The target is a PCRF domain-containing protein from Chloroflexota.

Target sequence, possibly a single domain of the protein: MSSDDMLDQVQHYRSIVATYEQLRQEINKLLMKYGGGTENMPAEDLQRYRKLAHERDEIASEMRWLEQQLLDDDNEV

Starting minibinder sequence: SLLEEIKEVLKSGDKSKIREVIEKLEKAVEKAEKNGGSENEIKALKFSIIILRAMIKYGASEENAKKLAKLFDEVIELLKQ

The two are predicted to dock like this:
């Protein structure tokens, strides 16, 4: 892994963490508006919640992949 | 504290001390994962390892060391939210 590639990946990881935290905060705000769950959400907000949760899960998967690449010494070949 | 140790070794750039802190962080990650530590705590520990590894490899220049220290501060602040 070249030095420029590693710094770029660290900067990319920072942006992924920021996006993840934004999504988590938006999901929490939506949940707290309706008592901490989805049972009382109107259909419009339930659809938004499901979209946010999907986006959060996608970002979380990318974050785990980057962590694996950046923390794994055994990937040196 | 471990946070203070991380900040101190980022300033010094001493590779031997950086490696010692990485070992402590790796053990802290294992302990936090086993004991059900908070997701943000585990992310902060993992990112600290990532930054310190980059500091060993790229921190010889003052410019790169400053970039890495800034990235560390930014992520730690985000995870406190």
């Amino acid at each position: 892994m070249s030095s420029d590639d590693m710094l770029d990946q660290v900067q990319h990881y920072r942006s992924i963490v920021a996006t993840y935290e934004q999504l988590r905060q938006e999901i929490n705000k939506l949940l707290m508006k309706y008592g901490g769950g989805t049972e009382n959400m109107p259909a419009e907000d339930l659809q938004r919640y499901r979209k946010l949760a999907h986006e959060r899960d996608e970002i979380a998967s990318e974050m785990r992949w980057l962590e694996q690449q950046l923390l794994d010494d055994d990937n040196e070949v | 504290s471990l946070l203070e140790e991380i900040k101190e070794v980022l300033k010094s750039g001493d590779k031997s001390k950086i490696r010692e802190v990485i070992e402590k962080l790796e053990k802290a990650v294992e302990k936090a994962e086993k004991n059900g530590g908070s997701e943000n705590e585990i992310k902060a520990l993992k990112f600290s390892i990532i930054i310190l590894r980059a500091m060993i490899k790229y921190g010889a220049s003052e410019e790169n060391a400053k970039k890495l220290a800034k990235l560390f501060d930014e992520v730690i602040e985000l995870l406190k939210q």

Every structure and outcome here comes from comparing computed models of the complex, not from measurement.

Is the design that changes binder Lys57 to Glu predicted to bind the target more strongly? No, it appears comparable, so the starting sequence remains the reference, the best design so far on which each swap is made. Lys57, on helix 3, only grazes target Met1 and Met6, and Glu grazes Met6 alone. So marginal a position seems able to take either charge.

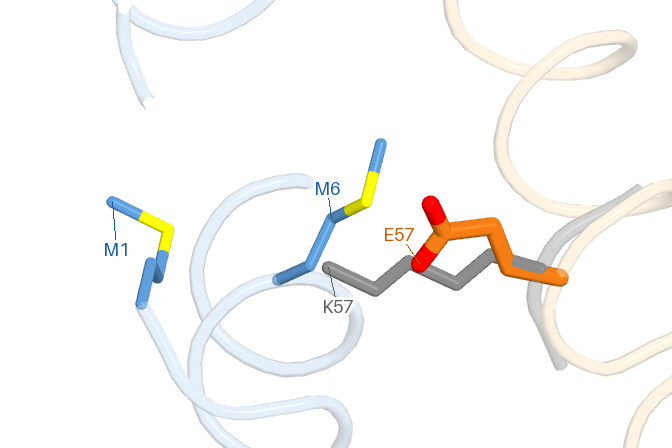
Lys57 to Glu, with the old side chain in gray, the new one in orange and target Met1 and Met6 in blue. Here and below, any dashes link polar atoms that lie close in one sampled model; some don't hold up in repeat predictions, and the text doesn't count them.

Is Leu68 to Met a gain or a loss for predicted binding? Seemingly neither; a wash. Leu68, on helix 4, rests against target Leu7, and the more flexible Met reaches target Met6 as well. Both side chains are hydrophobic, which may be why they serve this nonpolar patch equally well.

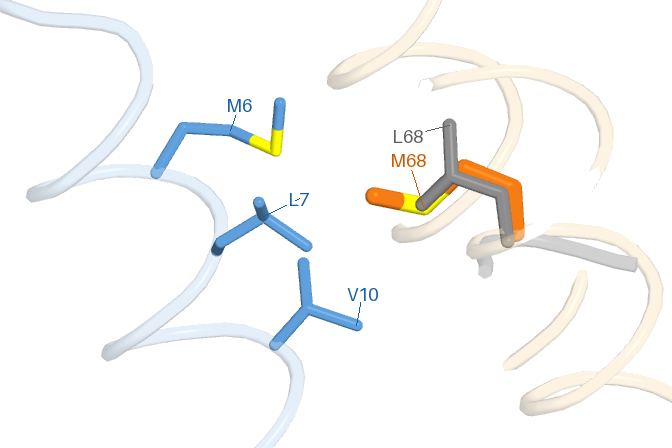
Leu68 to Met, beside target Met6, Leu7 and Val10.

In the computational model, do Phe47 to His and Gln81 to Leu together tighten or loosen the complex? Neither; the modelled complex is about as tight as before. On helix 3, Phe47 lies against target Val10 and Tyr13, while His keeps a ring against Tyr13 and meets Arg14. At the binder's tail, Leu gives up the hydrogen bond from Gln81 to target Gln25 and finds no lasting partner. The pair is tolerated, though the separate effects are unknown.

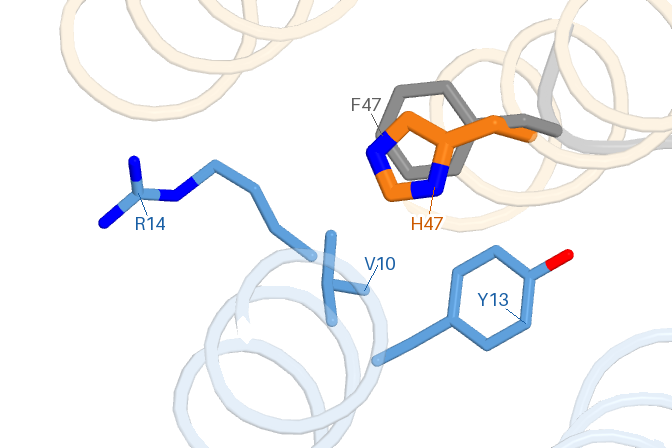
Phe47 to His, with target Val10, Tyr13 and Arg14.

Would Leu78 to Thr strengthen the binder's modelled grip on the target? No, predicted binding stays roughly where it was. Leu78, on helix 4, touches target Ala18, whereas the shorter Thr only brushes Arg14. New contacts elsewhere, including a salt bridge from binder Glu39 to target Arg24, may offset the lost packing.

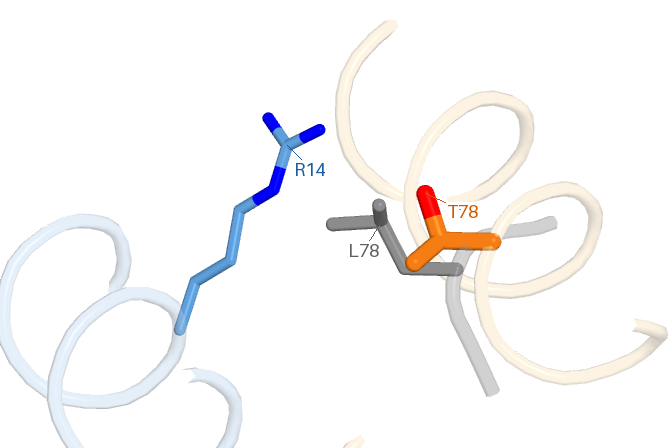
Leu78 to Thr near target Arg14, with the old binder laid onto the new pose.

Is the Asn40 to Asp design predicted to bind more strongly? No, it looks much like the reference. Asn40, on helix 3, sits at the edge of contact with target Glu21 and Arg24. Asp forms a salt bridge with Arg24 but also brings its negative charge close to Glu21, so attraction and repulsion plausibly cancel.

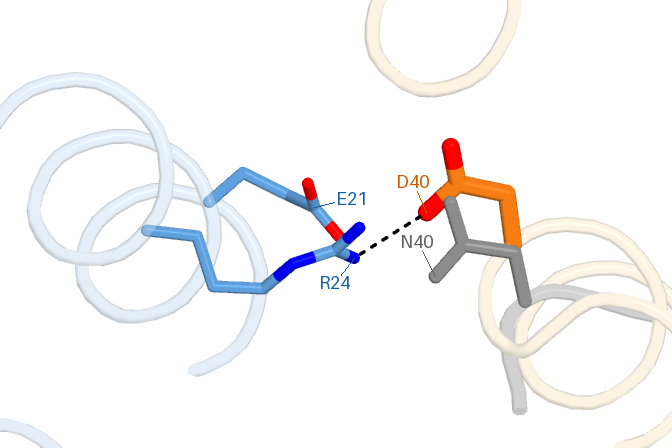
Asn40 to Asp, near target Glu21 and Arg24.

Does Tyr58 to Arg count as a gain or a loss for predicted binding? It seems to be a wash. Tyr58, on helix 3, hydrogen-bonds to the backbone of target Ser2 and lies across Ser3, Met6 and Leu7. Arg bonds to the backbone of Ser3, keeps the packing with Ser3 and Leu7, and adds a salt bridge to target Asp4. One large side chain that can donate a hydrogen bond apparently stands in for another.

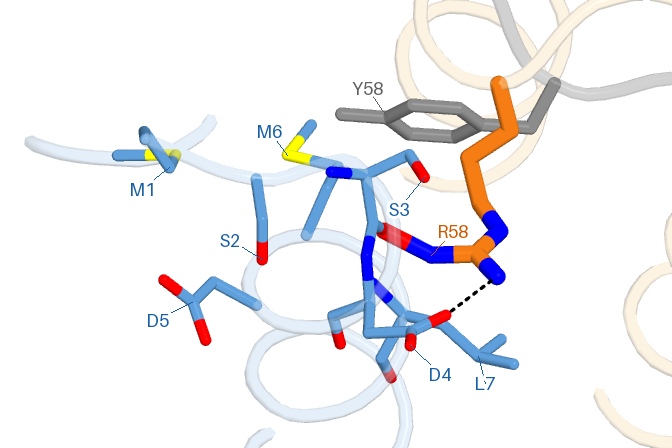
Tyr58 to Arg, with the target stretch from Met1 to Leu7.

In the model, does Leu68 to Phe tighten or loosen the complex? Neither; the computed fit is about as good. Leu68 sits snugly against target Leu7, which the Phe ring only skims. Taken with the Met result, this suggests that the position accepts several hydrophobic shapes without rewarding extra bulk.

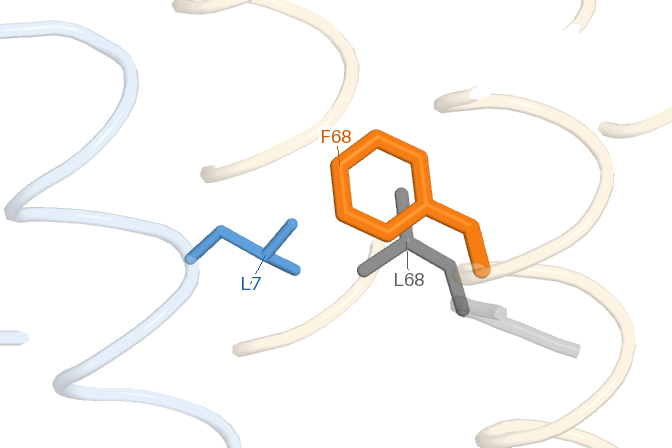
Leu68 to Phe, beside target Leu7.

Would Glu39 to Arg, combined with Tyr58 to Gln, strengthen the predicted grip? No, modelled binding stays about level. Glu39, on helix 3, touches and hydrogen-bonds to target Tyr20. Arg instead pairs with target Glu21 while lying against the like-charged Arg24, another mix of attraction and repulsion. Gln58 keeps only the contact with target Ser3, but binder Lys57 and Lys67 now meet target Met6 and Leu7, respectively, and may make up for the missing ring.

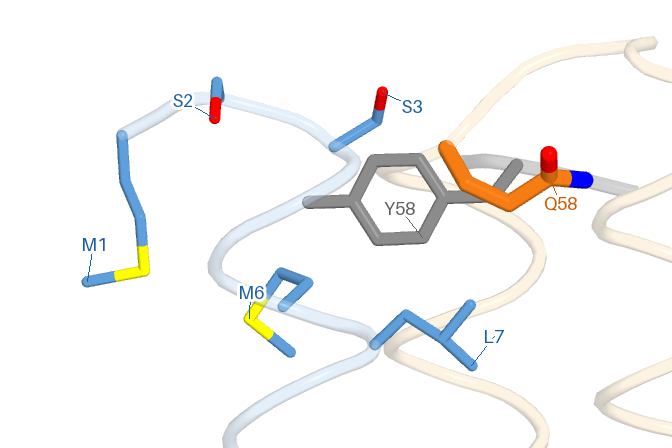
Tyr58 to Gln, with target Met1, Ser2, Ser3, Met6 and Leu7.

Is the Leu79 to Tyr design expected to bind more strongly? No, it appears comparable. Leu79, near the end of helix 4, contacts target Val17 and Glu21, while Tyr makes no consistent contact with the target. Since the loss costs so little, this packing is probably a minor part of the interface.

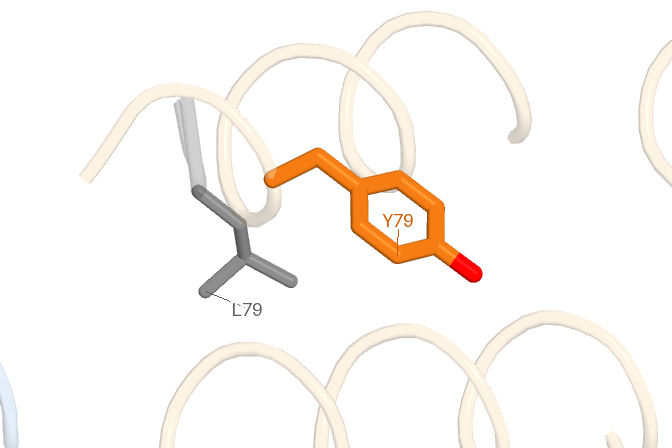
Leu79 to Tyr, with the old binder laid onto the new pose and no target residue near enough to draw.

Is Glu74 to Asp a gain or a loss for computed binding? Seemingly a gain, and this design becomes the reference. Both acids, on helix 4, lie against target Arg14 and form a salt bridge with it. Asp is one methylene shorter, and with it binder Leu71 gains a contact with target Val10, while binder Leu79 loses target Glu21. The shorter link may let the helix settle better, though the salt bridge alone does not explain the gain.

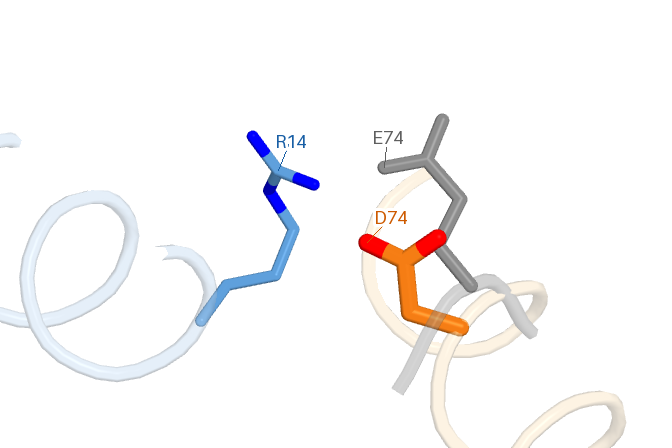
Glu74 to Asp, beside target Arg14.

In the computational model, does Leu71 to Ile tighten or loosen the complex? It tightens the modelled complex greatly, and Ile71 joins Asp74 in the reference. Leu71, on helix 4, contacts target Val10, Gln11 and Arg14, and Ile keeps Val10 and Gln11. Ile branches nearer the backbone, so the benefit may lie in how its shape seats the binder. Farther off, binder Tyr58 gains a hydrogen bond to the backbone of target Met1 and contact with Ser2, although binder Lys70 also comes near the like-charged target Arg14.

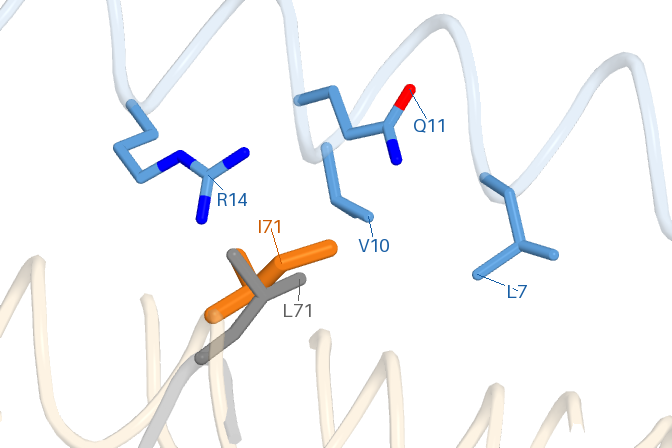
Leu71 to Ile, among target Leu7, Val10, Gln11 and Arg14.

Would Lys43 to Tyr strengthen the modelled grip? No, it weakens the predicted grip sharply, and the swap is dropped. Lys43, on helix 3, leans on target Met63. With Tyr the model finds no reliable pose, so there are no new contacts to interpret. A rigid ring may fit poorly where a slender, flexible chain lay, but that is conjecture.

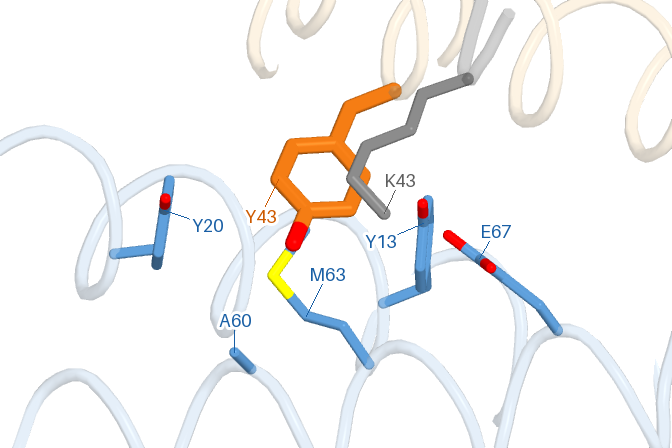
Lys43 to Tyr, with target Tyr13, Tyr20, Ala60, Met63 and Glu67.

Is the Ile50 to Gly design predicted to bind more strongly? No, it appears to bind far more weakly in the model, and the reference keeps Ile. Ile50, on helix 3, nestles against target Leu70 and Leu71, which Gly hardly reaches. Removing the side chain probably leaves a hollow in this hydrophobic patch, and glycine may also destabilize the helix.

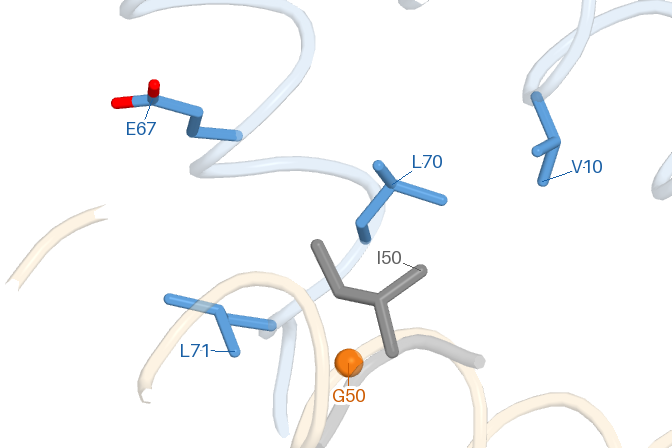
Ile50 to Gly, with target Val10, Glu67, Leu70 and Leu71.

Are binder Ile71 to Leu and Leu78 to Lys together a gain or a loss for predicted binding? Seemingly a large loss, so neither is kept. The restored Leu touches target Val10 and Gln11, just as Ile does. Lys78 trades hydrophobic contact with target Val17 and Ala18 for a salt bridge to Glu21. Undoing the earlier gain at position 71 probably contributes, but this design alone cannot divide the cost between the swaps.

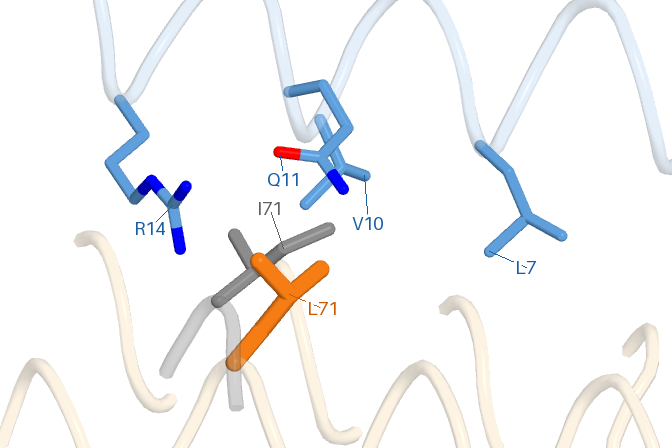
Ile71 to Leu, among target Leu7, Val10, Gln11 and Arg14.

In the model, do Lys57 to Tyr and Tyr58 to Gly tighten or loosen the complex? They loosen the modelled complex considerably, and the reference stands. Lys57 only skims target Glu76 and Val77, whereas Tyr57 contacts target Met6 and Glu76 and hydrogen-bonds to the latter's backbone. Gly58, however, loses the bond to the backbone of target Met1 and the packing along Ser2, Ser3 and Met6. Arg and Gln were tolerated at 58 in earlier designs, so having no side chain there may be the trouble, though neither swap is tested alone.

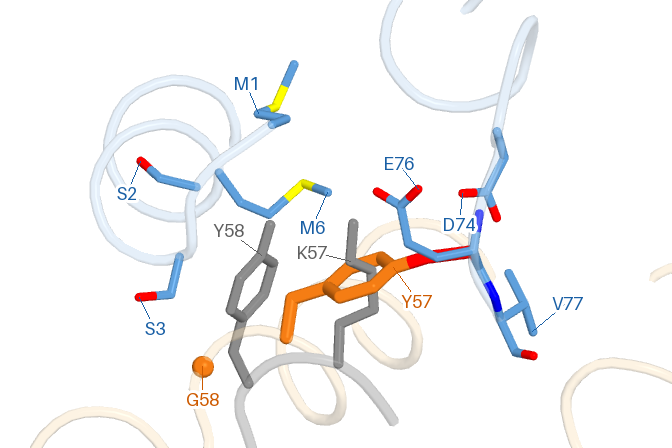
Lys57 to Tyr and Tyr58 to Gly, with target residues including Met1, Ser3, Met6, Glu76 and Val77.

Would Lys43 to Arg with Lys67 to Leu strengthen the predicted grip? Yes, the pair strengthens modelled binding, and both swaps enter the reference. Arg43 keeps the contact with target Met63 and adds Tyr20, despite approaching the positive target Arg64. Unlike Tyr, it retains a flexible stem, and its flat tip suits an aromatic neighbour. On helix 4, Leu67 meets target Leu7 as Lys did, but with a wholly nonpolar side chain. Either swap, or both, could account for the gain.

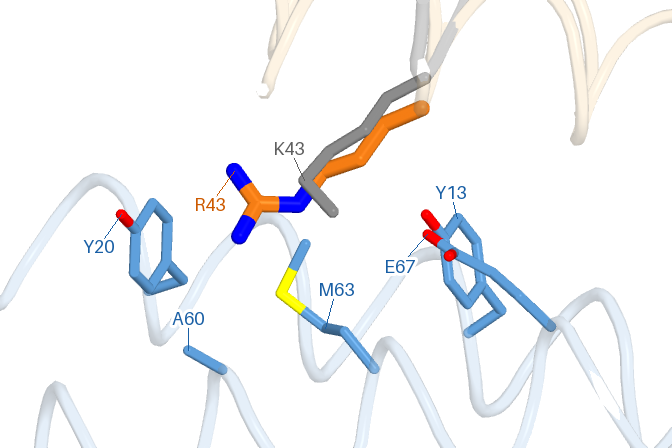
Lys43 to Arg, with target Tyr13, Tyr20, Ala60, Met63 and Glu67.

Is Leu78 to Lys, as a single swap, predicted to give stronger binding? No, modelled binding appears weaker, and Leu stays. Leu78 covers target Val17 and Ala18, while Lys touches only Ala18 and this time forms no salt bridge. Binder Tyr58 also loses its bond to target Met1, and binder Leu67 its contact with target Leu7. Since Thr was tolerated earlier, the cost may come from placing a long, charged chain by a nonpolar patch more than from losing Leu.

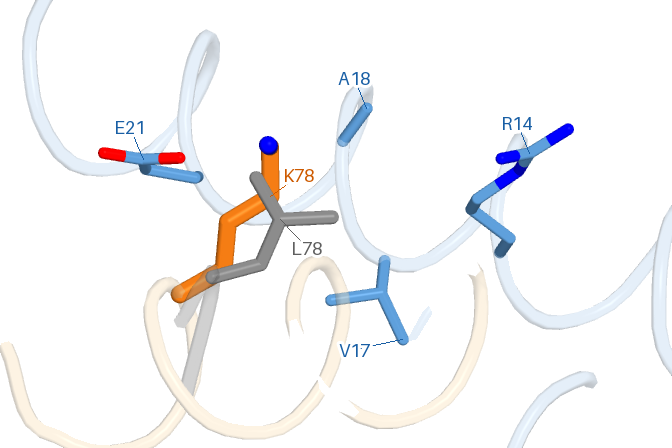
Leu78 to Lys, with target Arg14, Val17, Ala18 and Glu21.

The best design overall carries Lys43 to Arg, Lys67 to Leu, Leu71 to Ile and Glu74 to Asp. It is predicted to bind far better than the starting binder, and its interface is modelled with confidence.

Final sequence: SLLEEIKEVLKSGDKSKIREVIEKLEKAVEKAEKNGGSENEIRALKFSIIILRAMIKYGASEENAKLLAKIFDDVIELLKQ

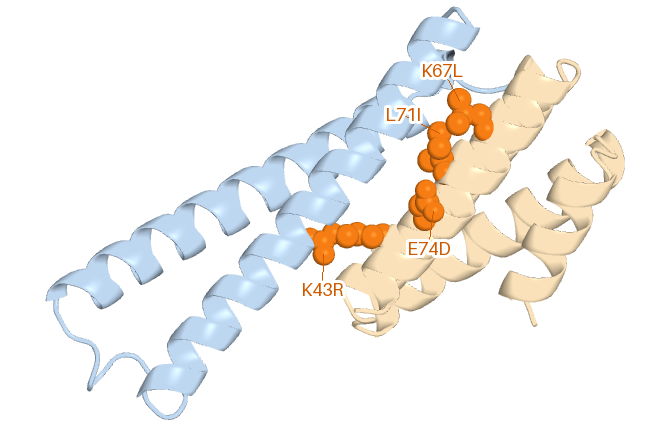
The whole final complex, with the target in pale blue, the binder in pale orange and the side chains that differ from the start as orange spheres.

Against this target, the predictions favor a largely hydrophobic face on binder helices 3 and 4. On helix 3, they favor Ile50 against target Leu70 and Leu71, and a sizeable side chain such as Tyr or Arg at 58 along the target's first residues. Position 43 appears to suit a long, flexible chain by target Met63, with Arg favored when paired with binder Leu67 against target Leu7. On helix 4, small differences in shape matter: Ile is preferred to Leu at 71, against target Val10 and Gln11, and Asp to Glu at 74, for the salt bridge to target Arg14. Position 78 seems best left uncharged, with Leu covering target Val17 and Ala18.

The predictions disfavor Gly at binder position 50, Tyr at 43, Lys at 78 and the combination of Tyr57 with Gly58. They show no benefit from extra bulk at 68 or 79, or from the new salt bridges at 39 and 40, where the target's Glu21 and Arg24 confront either charge with a like one.